Q: The target is an exonuclease domain-containing protein, with this sequence: MVFTVIDIETTGLSKHNNQITEIAAVKVKNGEIVEQFQSLVNPQTDIPKFITRLTGINNEMVKDSPTIKEILPYFIQFLGNDVFVAHNASFDFGFLEHNCQKHHNHCLENKRLCTRKLANRILPELPRKRLQDLCEYFDLTNQQAHRAMADVEVTTQVFNNFLTHLEKEEGISNIEDLIKFEMSPRRRR

The starting minibinder is: QKEEKREEILEYIEQFKKQFGEVIKEDLPEWEEKGGDDEILIEEMKEDIEFQYEEVKDQLERLMEQL

Here is the predicted structure of the unmutated complex.
């Protein structure tokens, strides 16, 4: 099984009105990172000050970076047909899907797995499922929180822990059963 | 100076609240069409956006507490 774990940074929450400023991704094969993709992205607009305070990404950092239109063909090639994995995957996939359609008339059709939704089913007793909460739960160290590649590395470790748990405790070891589990009813709280 | 920084952060929180409302307005009808009558599925789609907003709000509130 080959997974691509992705994290993006943006200028805001709306895929229609806001822009990607960073993409980081790794390919994971047999629990190991085998390939990496990382790029800052020129959003072609000023980055609001509060976004810079939250992400550490400012106008100077991105002015000479590729635009989203320029970088997406390389990202699409990197992703291929791999399963798209992210923490809160609908956010990252939504932005990337929107931009692939808008700029390249390309539909992303990859299967998706969300580590937040997996956490809701595997760890129902954990009150919050932020990436930092999962780091604390699994005793993982994030060397540079809020940096896209560092967050991807932590998300990969969380995901690998979930895969190990699901194989041992639920007998789940293939993509279709993982997706079915992610969509399963969760405990009420 | 602290009051000026506090008011700046409050403006950021309001900007993100507005963005959250815009995302709901723009995306929720699409999710309702995809989810049909499945209220649990629609609730999970809404929680995805809410999760993203709450993470930003938490970070902004922590900045304000440091003032």
């Amino acid at each position: 099984m080959v997974f691509t774990v992705i994290d993006i940074e943006t200028t805001g929450l709306s895929k229609h009105n806001n822009q990607i400023t960073e993409i980081a991704a790794v390919k994971v094969k047999n629990g190991e990172i085998v390939e990496q993709f990382q790029s800052l992205v020129n959003p072609q607009t000023d980055i609001p000050k509060f976004i810079t305070r939250l992400t550490g990404i400012n106008n100077e950092m991105v002015k000479d970076s590729p635009t989203i239109k320029e970088i997406l063909p390389y990202f699409i090639q990197f992703l291929g047909n791999d399963v798209f994995v992210a923490h809160n995957a609908s956010f990252d996939f939504g932005f990337l899907e929107h931009n692939c359609q808008k700029h390249h008339n390309h539909c992303l059709e990859n299967k998706r797995l969300c580590t937040r939704k997996l956490a809701n089913r595997i760890l129902p007793e954990l009150p919050r499922k932020r990436l930092q909460d999962l780091c604390e739960y699994f005793d993982l160290t994030n060397q540079q929180a809020h940096r896209a590649m560092a967050d991807v590395e932590v998300t990969t470790q969380v995901f690998n822990n979930f895969l190990t748990h699901l194989e041992k405790e639920e007998g789940i070891s293939n993509i279709e059963d993982l997706i079915k589990f992610e969509m399963s009813p969760r405990r009420r709280r | 100076q602290k009051e000026e920084k506090r008011e700046e952060i409050l403006e950021y929180i309001e900007q993100f609240k507005k963005q959250f409302g815009e995302v709901i307005k723009e995306d929720l009808p699409e999710w309702e069409e995809k989810g049909g009558d499945d209220e649990i599925l629609i609730e999970e789609m809404k929680e995805d956006i809410e999760f993203q907003y709450e993470e930003v709000k938490d970070q902004l509130e922590r900045l304000m507490e440091q003032l």

Where do they meet?

A: The binder's first helix lies along target Leu13 and Phe50. Its second reaches target Asn88, Ser90 and Phe91 and a basic patch including Arg116, Lys117, Arg128 and Arg130. All structures and effects on binding here are computed predictions, not measurements.

Q: Starting from that binder as the parent sequence, does binding rise after Tyr12→Phe + Phe16→Leu?

A: Yes, it is predicted to rise, and this becomes the parent sequence. Phe12, lacking tyrosine's hydroxyl, keeps target Phe50 and adds Lys49 and Arg53. The smaller Leu16 releases target Phe50 but holds Leu13. The pair may fit this largely nonpolar surface better, though neither edit is isolated.

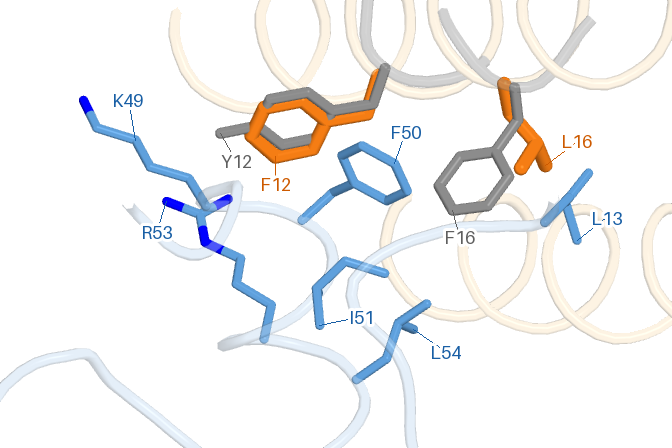
Tyr12→Phe + Phe16→Leu near target Leu13, Lys49, Phe50 and Arg53, with old side chains gray, new ones orange and target residues blue. These views use one predicted model apiece and draw its polar contacts as dashes; a bond that most other predictions lack is treated as absent in the text.

Q: Is Ile9→Trp + Gln19→Leu + Glu26→Asn bad news for binding?

A: Yes, predicted binding suffers. Leu19 gains target Phe50 but cannot make glutamine's hydrogen bond to the Leu13 backbone, a plausible cost. Asn26 keeps a bond to target Asn17 but loses Ser14, and Trp9 finds no lasting partner.

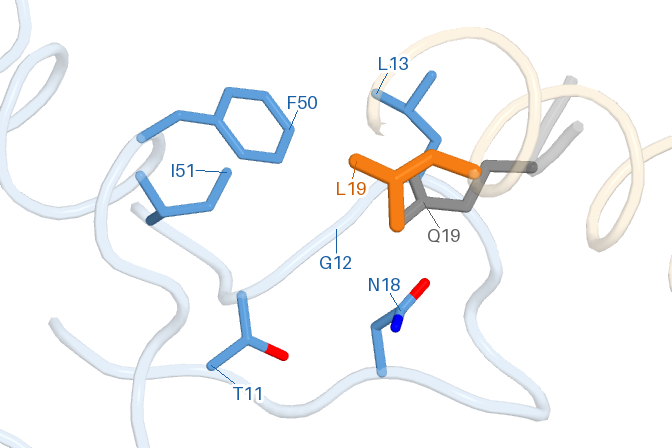
Gln19→Leu beside target Gly12, Leu13 and Phe50.

Q: Where does Gln52→Val + Tyr53→Lys + Arg62→Pro land relative to the parent sequence?

A: Far below it in the prediction, with no reliable placement on the target. In the parent sequence, Gln52 hydrogen-bonds to target Asn88 and touches Phe91, while Gln52 and Tyr53 both meet target Leu13. Valine cannot make that bond, and proline may disrupt the helix.

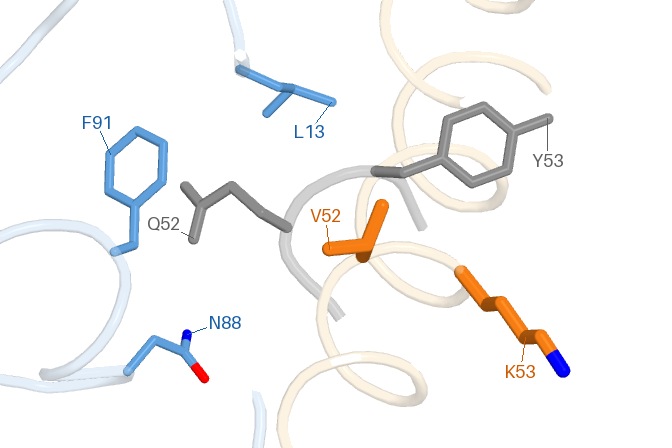
Gln52→Val + Tyr53→Lys near target Leu13, Asn88 and Phe91.

Q: Were the binder to carry Leu16→Met + Asp48→Gln + Phe51→Leu, how would it fare?

A: Likely far worse, and it sits differently. Neutral Gln48 still bonds to target Ser90 but forfeits aspartate's salt bridges to Arg116 and Lys117. Phe51 nestles among target His87, Asn88, Arg116, Lys129 and Arg130, whereas Leu51 reaches only Arg116 and Lys117. Met16 lets go of target Leu13.

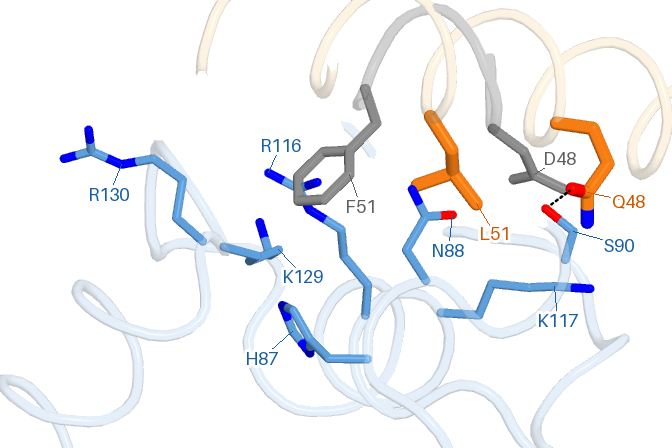
Asp48→Gln + Phe51→Leu near target Asn88, Ser90, Arg116 and Lys117.

Q: Does binding rise after Asp48→Asn + Phe51→Gln?

A: No, it is predicted to fall steeply. Asn48 keeps aspartate's shape and target Ser90 but loses the salt bridges, while Gln51 retains only target Arg116. This suggests the basic patch favors a negative charge, a flat ring to lie against its long side chains, or both.

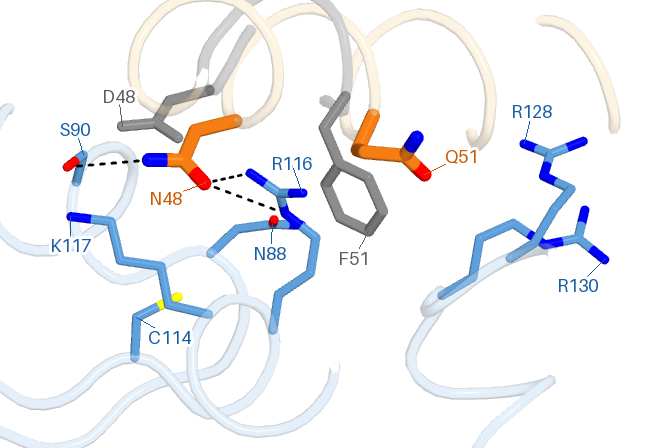
Asp48→Asn + Phe51→Gln near target Ser90, Arg116, Lys117 and Arg130.

Q: Does Glu26→Gln + Glu55→Asp + Gln59→Gly hurt?

A: No, predicted binding improves, making this the new parent sequence. Gln26 keeps the bond to target Asn17 and rests on His16 while losing Ser14. Asp55 only grazes target Arg130, which glutamate leans on, and Gly59 gives up packing against target His146. These contacts do not explain the gain.

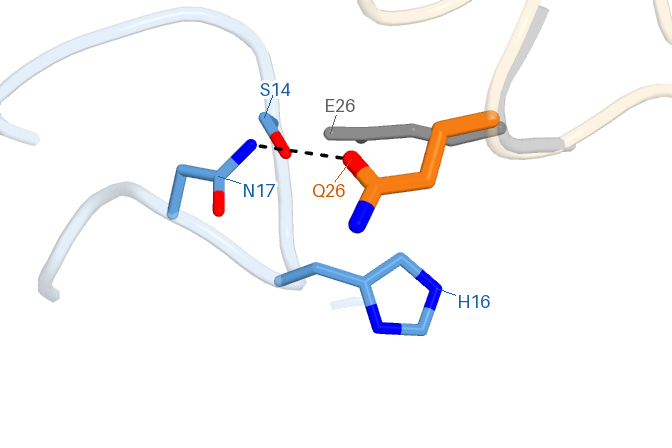
Glu26→Gln beside target Ser14, His16 and Asn17.

Q: How does Ile9→Trp + Asp48→Gln + Arg62→Thr compare with that parent sequence?

A: Far below it, by prediction, with the binder displaced. Gln48 loses the salt bridges and scarcely reaches target Ser90, and Trp9 again lacks a partner. Thr62 removes a positive charge near target Arg130 and meets Leu54, but any benefit seems outweighed.

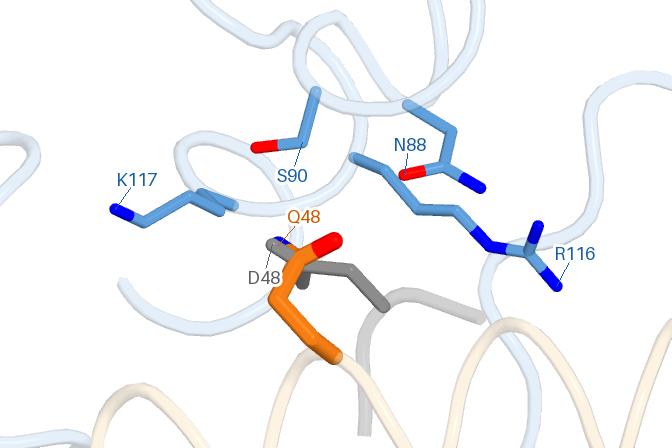
Asp48→Gln near target Asn88, Ser90, Arg116 and Lys117.

Q: How would the binder fare with Leu10→Arg + Glu44→Asp + Leu63→Ile?

A: Likely on par, so the parent sequence stays. Position 10 holds no target residue either way, Asp44 switches its salt bridge from target Arg186 to Lys117, and Ile63 rests on target Arg53 as leucine does.

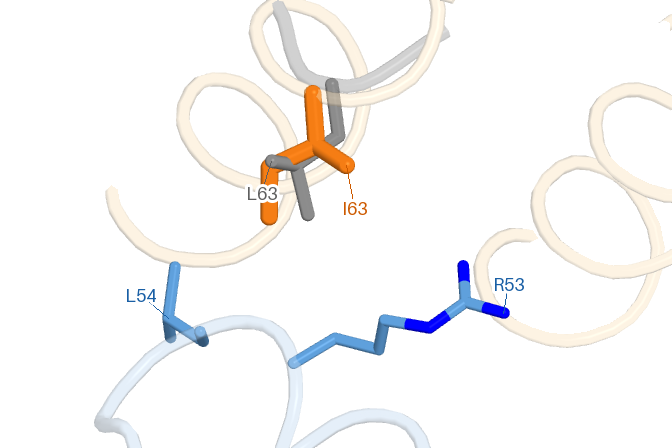
Leu63→Ile beside target Arg53 and Leu54.

Q: Does binding rise after Pro29→Ala + Glu44→Asp?

A: No, it stays flat in the prediction. Neither residue at position 29 engages the target, and Asp44 again trades target Arg186 for Lys117, apparently an even exchange.

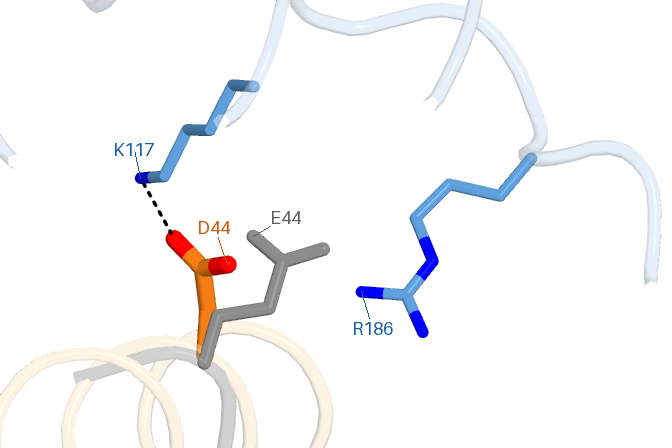
Glu44→Asp with target Lys117 and Arg186.

Q: Is Lys5→Leu + Ile24→Val + Leu63→Ile bad news?

A: No, the predicted effect is neutral. Leu5 newly touches target Arg53, Ile63 preserves its contact there, and position 24 remains uninvolved. Binder Leu60 loses target Leu54, perhaps offsetting the added packing.

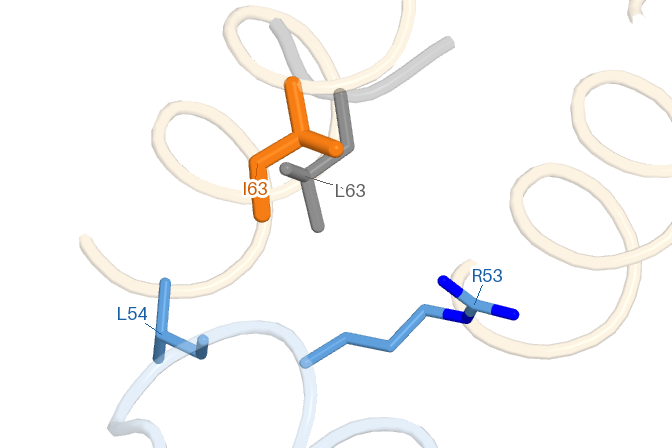
Leu63→Ile near target Arg53 and Leu54.

Q: Where does Phe12→Trp + Asp58→Pro + Arg62→Leu land?

A: Far below the parent sequence in predicted binding. Trp12 keeps target Lys49 and Phe50 and adds Arg53, while Leu62 has no steady partner. Pro58 is the likelier culprit, since it removes salt bridges to target Arg128 and Arg130 and may kink the helix.

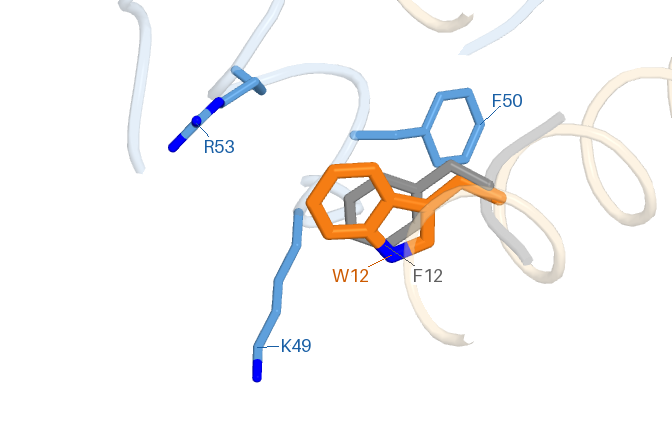
Phe12→Trp against target Lys49, Phe50 and Arg53.

Q: Were the binder to carry Glu8→Thr + Gln52→Leu + Arg62→Asn, how would it do?

A: Likely far worse, in a shifted position. Leu52 keeps target Leu13 but loses Phe91 and the Asn88 hydrogen bond, so nonpolar bulk alone seems insufficient there. Thr8 also gives up the salt bridge to target Arg53, and Asn62 holds nothing.

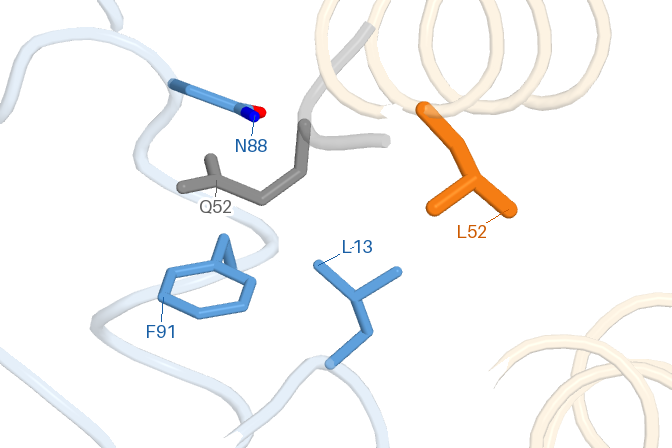
Gln52→Leu near target Leu13, Asn88 and Phe91.

Q: Does binding rise after Glu47→Trp + Asp48→His?

A: No, it is predicted to drop sharply, and no dependable complex emerges. Bulky rings replace the acids that pair with target Arg186, Arg116 and Lys117, so lost charge and crowding could both contribute.

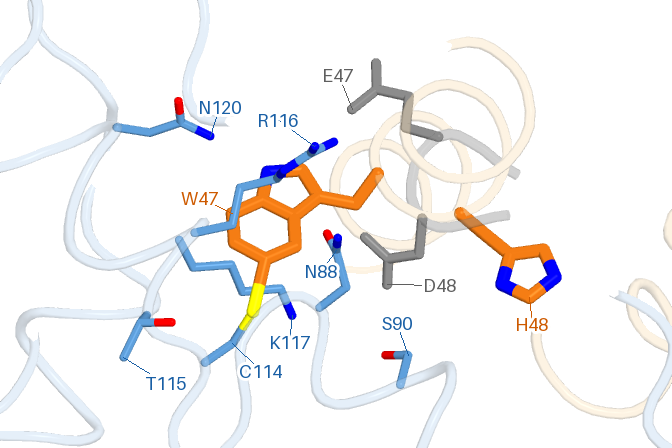
Glu47→Trp + Asp48→His near target Ser90, Arg116 and Lys117.

Q: Is Phe51→Glu + Asp58→Gln + Gly59→Tyr bad for binding?

A: Yes, predicted binding suffers badly. Glu51 bridges to target Arg128 but keeps only Arg116 of the ring's partners, and binder Asp48 loses target Asn88 and Lys117. Gln58 replaces its salt bridges with hydrogen bonds, while Tyr59 gains target Arg53 and Leu54. Charge at position 51 seems a poor substitute for the ring.

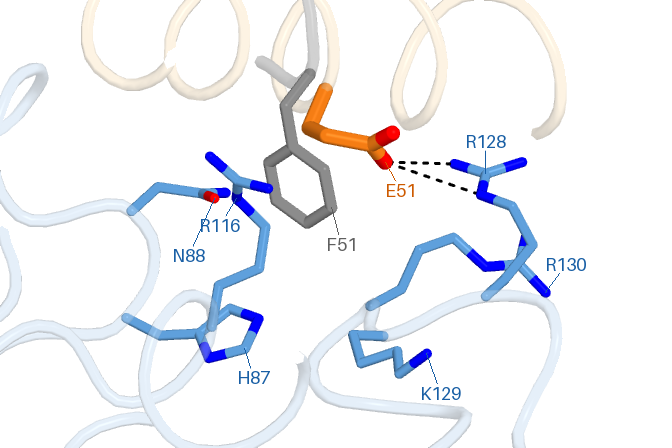
Phe51→Glu among target His87, Asn88, Arg116, Arg128 and Arg130.

Q: Where does Phe12→Ile + Gln52→Lys fall relative to the parent sequence?

A: Below it, as modelled. Ile12 keeps target Phe50 but loses Lys49. Lys52 still lies against target Leu13 and Phe91, yet lacks the Asn88 bond and brings positive charge to an already basic site. Either edit could be responsible.

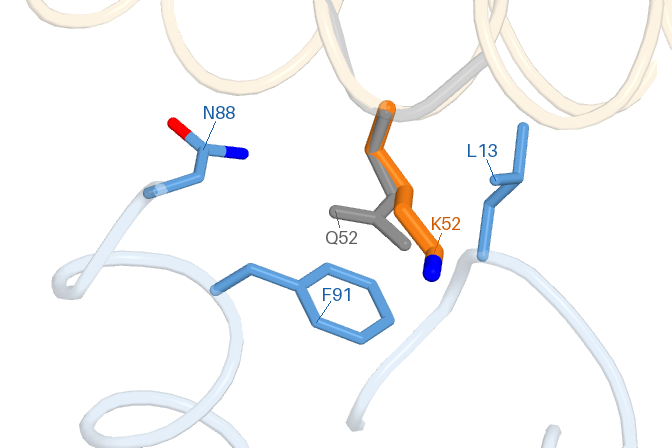
Gln52→Lys near target Leu13, Asn88 and Phe91.

Q: How would the binder fare with Glu44→Asp + Asp55→Thr?

A: Likely about the same. Asp44 loses target Arg186, this time without a replacement, and Thr55 gives up only glancing contact with target Arg130 and His146. Both positions appear peripheral.

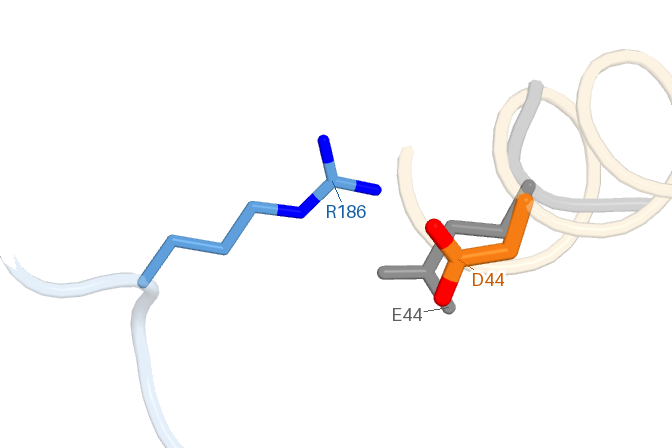
Glu44→Asp near target Arg186.

Q: Does binding rise after Lys5→Leu + Ile9→Leu?

A: No, predicted binding holds level. Both leucines now rest on target Phe50, and Leu5 also meets Arg53, but binder Glu8 loses its salt bridge to that arginine. The gains and losses may cancel.

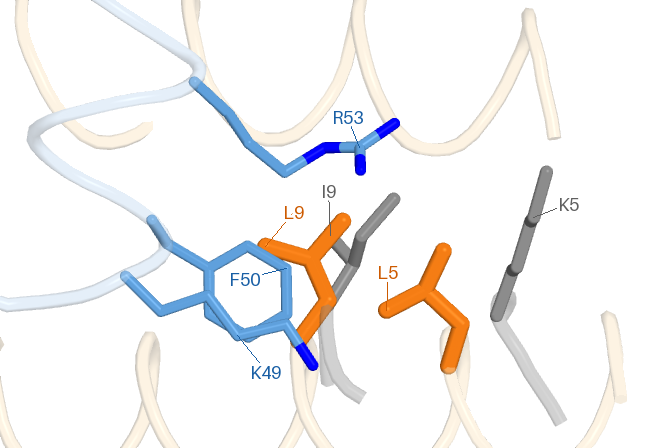
Lys5→Leu + Ile9→Leu beside target Lys49, Phe50 and Arg53.

Q: Which design is best overall?

A: The one carrying Tyr12→Phe + Phe16→Leu + Glu26→Gln + Glu55→Asp + Gln59→Gly, from the first and sixth steps. It is predicted to bind far better than the start, with a confidently modelled interface.

Its sequence is: QKEEKREEILEFIEQLKKQFGEVIKQDLPEWEEKGGDDEILIEEMKEDIEFQYEDVKDGLERLMEQL

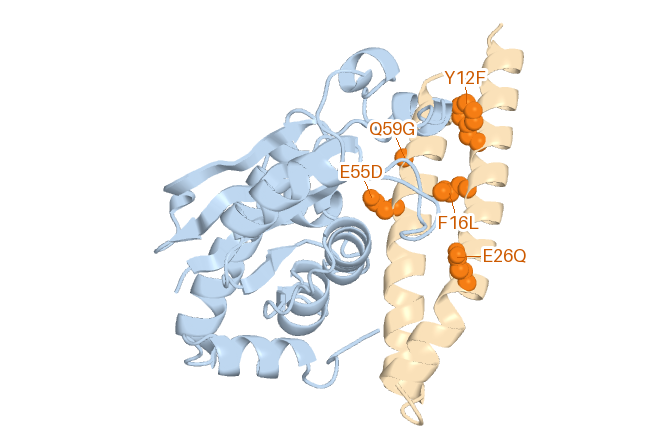
The final complex, with the target pale blue, the binder pale orange and side chains that differ from the start as orange spheres.

Q: What does this target want from a binder?

A: Edits come in groups, so individual roles are inferred. On the second helix, the predictions favor acidic Asp48 facing target Arg116 and Lys117, aromatic Phe51 between target His87 and Arg130, and Gln52, whose amide bonds to target Asn88. Acids at binder positions 47 and 58 complement target Arg186, Arg128 and Arg130.

On the first helix, they favor nonpolar Phe12 and Leu16 over target Phe50 and Leu13, with Gln19 bonding to the target backbone. Binder positions 5, 10, 24, 29, 44, 55 and 63 tolerate the substitutions tried, and extra packing near the binder's N-terminus brings no predicted gain.

The predictions argue against neutralizing binder Asp48, removing the ring at 51, losing the amide at 52, or putting proline into the second helix.